Interviewer: The target is the cell division protein ZapA from Tellurirhabdus: MGEPLSITIRIAGREYPVRVPAEEEFYLREAARIVNERMKIHRENGWHEDHSILSLVALESVVARLKGEDYANELQKMVAERLTRVDRLVSPVLPH

The starting nanobody is: EVQLVESGGGLVQAGGSLRLSCVASGIISALTMYAWYRQPPGNERDWVATIFLEITKYADSVKGRFTVSRDNAKNTLYLQMNSLEPEDTATYYCWDAYNQIWGQGTLVTVSS

Designer: Every structure and effect we discuss is a model's prediction, plausible but never measured.

Interviewer: With residues numbered sequentially along each chain, what does S29E+Y98Q+Q100W do to the nanobody?

Designer: Ser29 is in CDR1, and Tyr98 and Gln100 are in CDR3. Their contacts are unknown, because the starting design, our parent, cannot be placed reliably on ZapA. Predicted binding is reduced. The mutant's position is also uncertain, so no contact explains why.

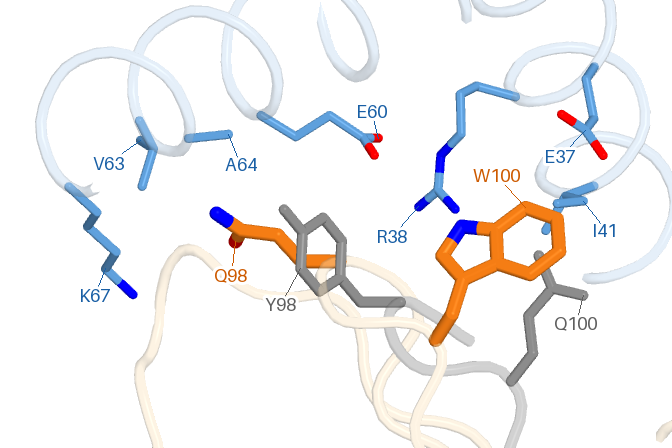
Y98Q and Q100W near target Glu37, Arg38, Ile41 and Glu60, with old side chains gray, new ones orange and target residues blue. Dashes in these pictures mark polar contacts in a single prediction; the text goes by what most predictions agree on, which may be fewer bonds.

Interviewer: What about T50K+L53I+I55H, all in CDR2?

Designer: Thr50, Leu53 and Ile55 have no assignable partners in this parent. The combination is predicted to destabilize the complex and is dropped. No dependable binding mode emerges to suggest a cause.

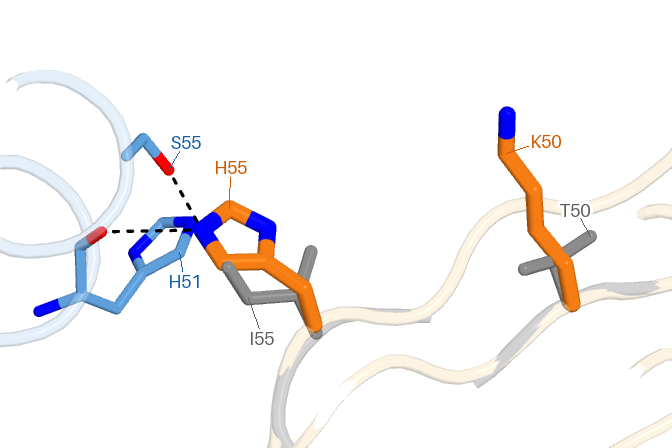
T50K and I55H near target His51 and Ser55, with the parent overlaid on the mutant's pose.

Interviewer: And L53G+K57G+Y98K?

Designer: This removes two CDR2 side chains and puts a positive charge in CDR3, again at positions with unknown contacts. Predicted affinity is lower. Glycines can loosen a loop, but without a trustworthy complex that is only a guess.

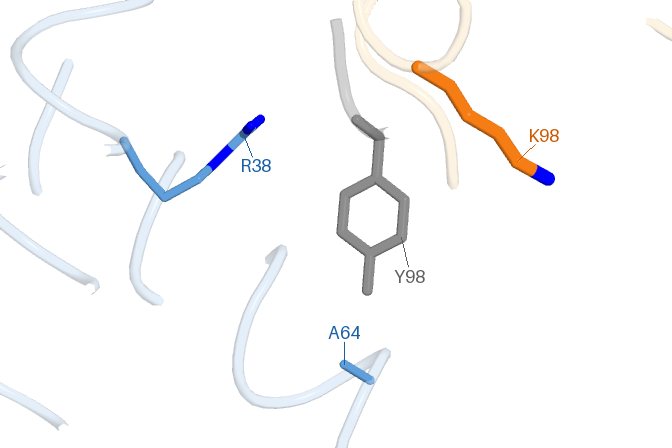
Y98K with target Arg38 and Ala64.

Interviewer: How does F52V+A97W fare?

Designer: It shrinks Phe52 in CDR2 and enlarges Ala97 in CDR3, neither with a known partner. The pair is expected to reduce affinity. Placement remains unresolved, and so does the reason.

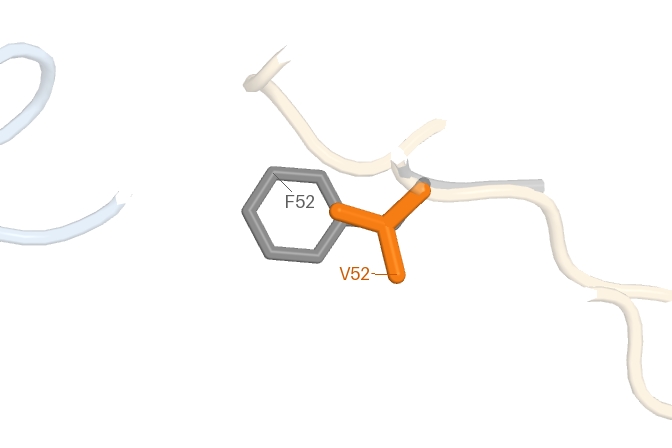
F52V with the parent overlaid on the mutant's pose and no target residue near enough to draw.

Interviewer: What happens with T50I+K57D?

Designer: In the still unplaced CDR2, Thr50 loses its hydroxyl and Lys57 gives way to the opposite charge. Predicted binding is reduced, with no reliable contacts to interpret. The starting design remains the parent.

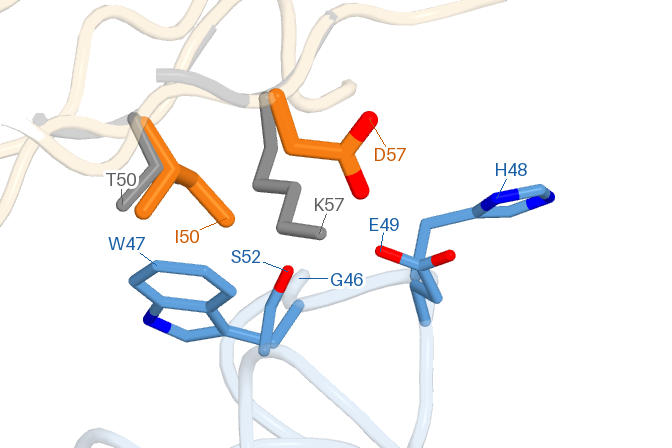
T50I and K57D near target Gly46, Trp47, His48 and Glu49, with the parent overlaid on the mutant's pose.

Interviewer: And Y98E alone?

Designer: It replaces the CDR3 tyrosine, whose contacts are undefined, with an acid. This is predicted to stabilize the complex, and the mutant becomes the parent. The nanobody now has a credible position, with Glu98 just grazing target Arg38. Attraction between their opposite charges may help, although the contact is too light to call a salt bridge.

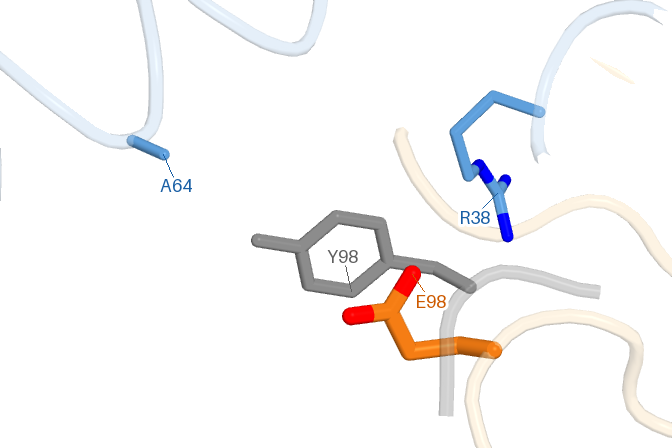
Y98E with target Arg38 and Ala64.

Interviewer: What does E98L do at the same position?

Designer: It exchanges the acid beside target Arg38 for a hydrophobic side chain. Predicted affinity is much lower, and the binding mode becomes uncertain again. Since glutamate outperforms both tyrosine and leucine as single changes, its negative charge probably matters. Glu98 stays.

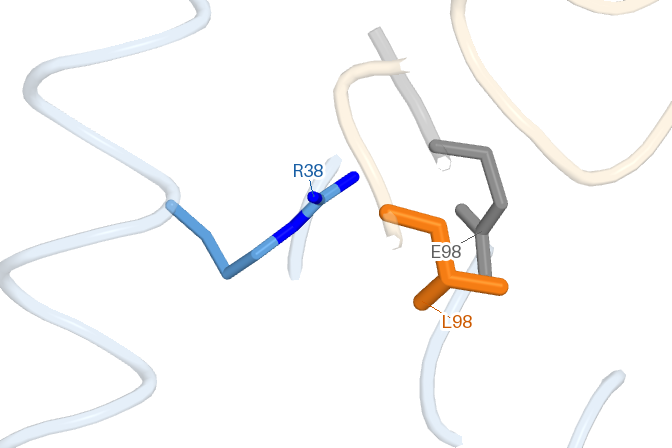
E98L with target Arg38.

Interviewer: How about L31R+F52Y?

Designer: Leu31 in CDR1 brushes target Val63 and Lys67, while Phe52 rests against target His42, Trp47 and Leu56. The mutant is expected to reduce affinity, and it has no settled position. A charge near the valine or an extra hydroxyl on the ring could be unwelcome, but the effects cannot be separated.

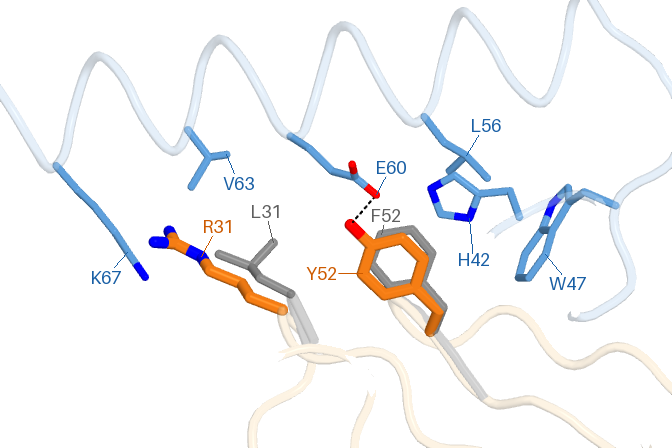
L31R and F52Y among target His42, Trp47, Leu56, Glu60, Val63 and Lys67.

Interviewer: And L31F+L53R?

Designer: Leu31 has those same light contacts, and Leu53 skims target Leu56 and Leu59. Predicted binding is sharply reduced, leaving no reliable complex. Arginine may be a poor neighbor for those leucines, or phenylalanine may be too bulky at position 31.

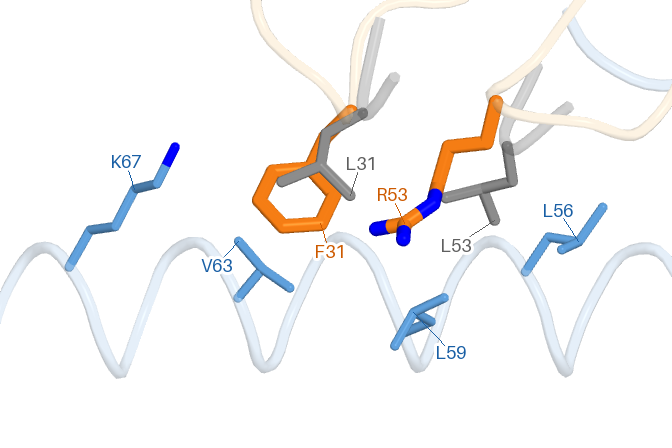
L31F and L53R overlaid on the parent's pose, near target Leu56, Leu59, Val63 and Lys67.

Interviewer: What if position 53 stays hydrophobic, with L53W?

Designer: That puts a large ring where leucine only just reaches target Leu56 and Leu59. It is predicted to destabilize the complex severely, and the nanobody can no longer be placed with confidence. Shape may matter here as much as hydrophobicity: a light contact need not mean there is room to fill.

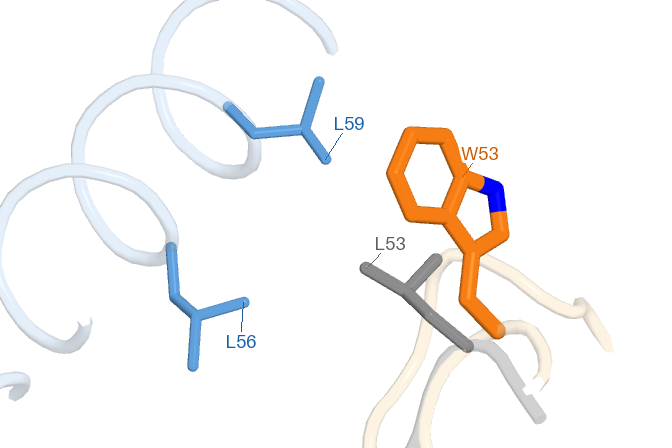
L53W with target Leu56 and Leu59.

Interviewer: What comes of K57F?

Designer: Lys57 in CDR2 lies against Gly46 and Trp47 in a target loop. With phenylalanine, predicted affinity is far lower and the contacts become indeterminate. Lysine can pack with its flexible carbon chain while keeping its charged tip in water, which a rigid ring presumably cannot imitate. The parent still carries only Y98E.

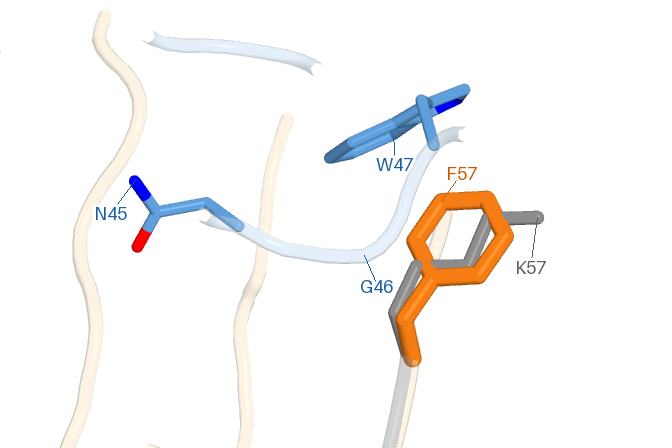
K57F overlaid on the parent's pose, beside target Asn45, Gly46 and Trp47.

Interviewer: How does F52Q+Q100K compare?

Designer: Phe52 sits against target His42, Trp47 and Leu56, and Gln100 makes glancing contact with target Glu37 and Ile41. Predicted binding is greatly improved, so both mutations join the parent.

Gln52 hydrogen-bonds to target His42 and Glu60, and Lys100 forms a salt bridge with target Glu37. Elsewhere, binder Leu31 now settles against target Leu59 and Glu60, and the backbone of binder Ala97 hydrogen-bonds to target Arg38. Matching the polar groups on the target's helices probably seats the whole nanobody better, though neither mutation can take the credit alone.

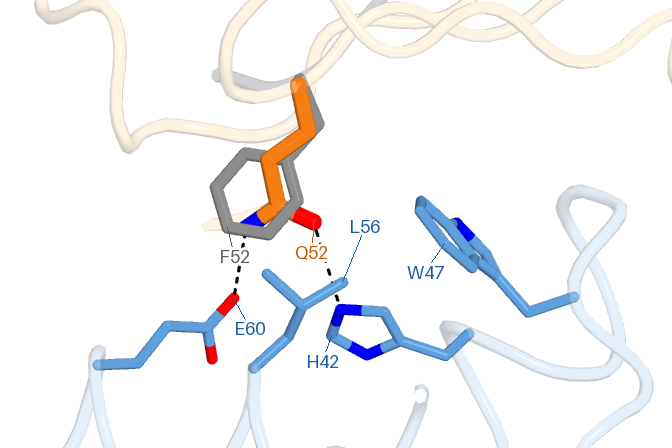
F52Q among target His42, Trp47, Leu56 and Glu60.

Interviewer: What about T50K by itself?

Designer: In this parent, Thr50 nestles against target Asn45 and hydrogen-bonds to its backbone. Lysine is expected to reduce affinity greatly, and no convincing pose remains. A long, charged side chain probably cannot fit where the short threonine makes its bond. The earlier mutants with lysine or isoleucine here are consistent with a need for threonine, though both carry other changes.

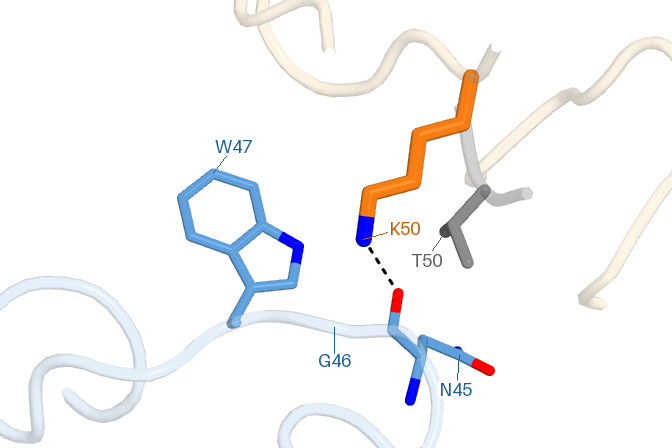
T50K beside target Asn45, Gly46 and Trp47.

Interviewer: And L31F+M33L+I55M?

Designer: Leu31 contacts target Leu59, Glu60 and Val63. Met33, also in CDR1, lies across target Ile41, His42, Asn45 and Trp47, and Ile55 leans on that same tryptophan. Predicted affinity is lower, so the parent stands.

Phe31 retains only Val63, Leu33 keeps His42 and Asn45, and Met55 reaches target Leu56 as well as Trp47. The packing lost in CDR1 may outweigh what CDR2 gains.

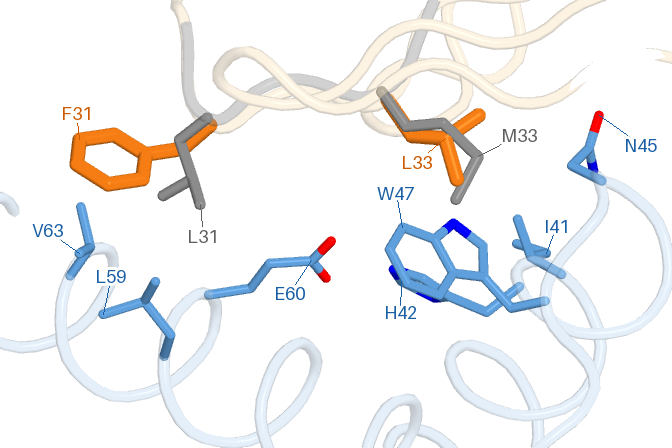
L31F and M33L with target Ile41, His42, Asn45, Trp47, Leu59, Glu60 and Val63.

Interviewer: What does L31F+I55L+A97Y do?

Designer: Leu31 and Ile55 start from the contacts just described, and Ala97 has its backbone bond to target Arg38. This set is predicted to destabilize the complex strongly, and its new contacts cannot be trusted. Either added ring might crowd the interface. Every mutant containing Phe31 falls behind its parent, but none isolates that mutation.

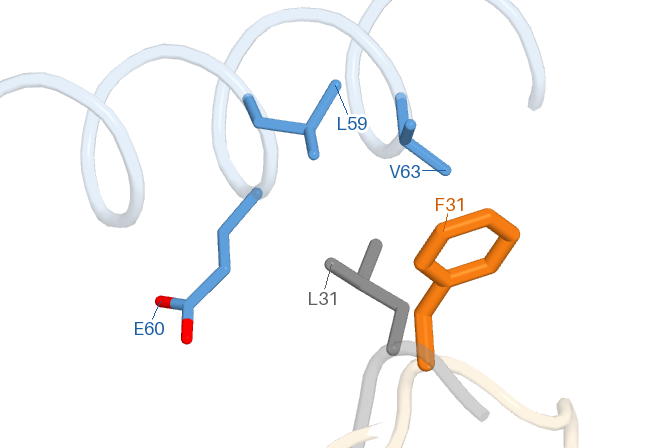
L31F overlaid on the parent's pose, near target Leu59, Glu60 and Val63.

Interviewer: And M33L+I55L+A97S?

Designer: Met33 spans target Ile41, His42, Asn45 and Trp47, Ile55 meets that tryptophan, and Ala97 bonds to target Arg38 through its backbone. Predicted affinity is higher, and all three mutations are kept.

Leu33 holds on to His42, Asn45 and Trp47, while Leu55 touches both Trp47 and Leu56 of the target. Ser97 preserves the backbone bond and adds a side-chain hydrogen bond to Arg38. These modest changes plausibly refine the fit without crowding it. However, M33L and I55L also appear in rejected mutants and A97S never appears alone, so the gain belongs to the set.

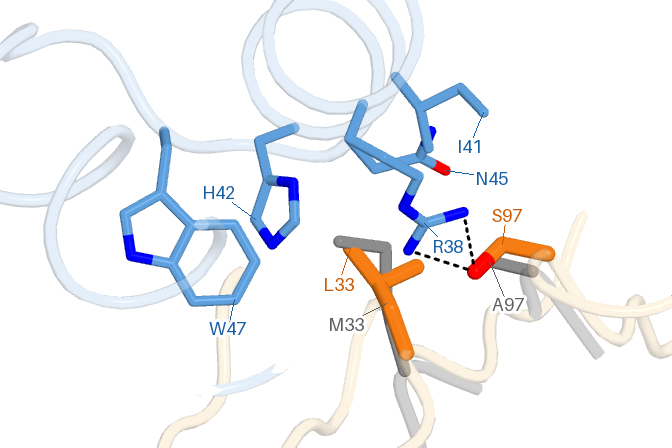
M33L and A97S with target Arg38, Ile41, His42, Asn45 and Trp47.

Interviewer: Which design is best overall?

Designer: That one, which carries M33L+F52Q+I55L+A97S+Y98E+Q100K. Its predicted binding is greatly improved over the start, and its interface is modelled with confidence. Its sequence is: EVQLVESGGGLVQAGGSLRLSCVASGIISALTLYAWYRQPPGNERDWVATIQLELTKYADSVKGRFTVSRDNAKNTLYLQMNSLEPEDTATYYCWDSENKIWGQGTLVTVSS

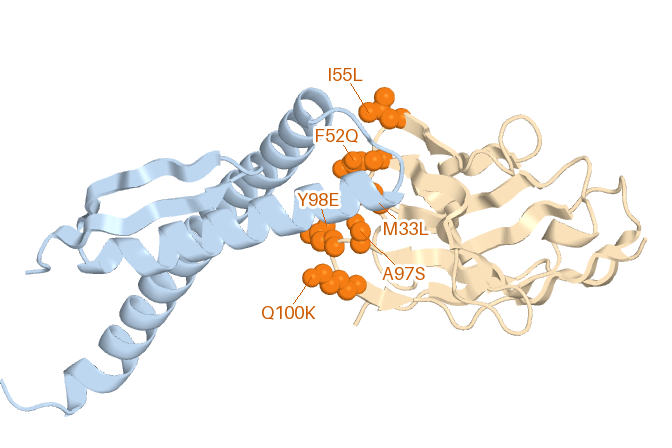
The whole final complex, with ZapA pale blue, the nanobody pale orange and the side chains that differ from the start as orange spheres.

Interviewer: So what does this target want from a binder?

Designer: The predictions favor polar partners for the charged and polar residues on its helices. Binder Gln52 links target His42 and Glu60, Lys100 pairs with target Glu37, and the small Ser97 bonds to target Arg38. An acid at binder position 98 is also favored, although it is not among the main contacts of the final complex. Target Asn45 hydrogen-bonds with the binder's short Thr50 and framework Tyr37.

Around those bonds, the predictions favor medium-sized aliphatic side chains in the binder's loops: Leu31 on target Leu59, Glu60 and Val63, and Leu33, Leu55 and the flexible Lys57 around target Trp47. Binder Trp95 covers target Ile41, and the nanobody's own framework Trp47 meets target Asn45 and Gly46, though no mutant probes these tryptophans or Tyr37.

The clearest things to avoid, each predicted to be costly as a single mutation, are lysine at 50, tryptophan at 53, phenylalanine at 57 and leucine at 98. Large side chains at 31 and 97 also look unfavorable, but that evidence comes only from combined mutations.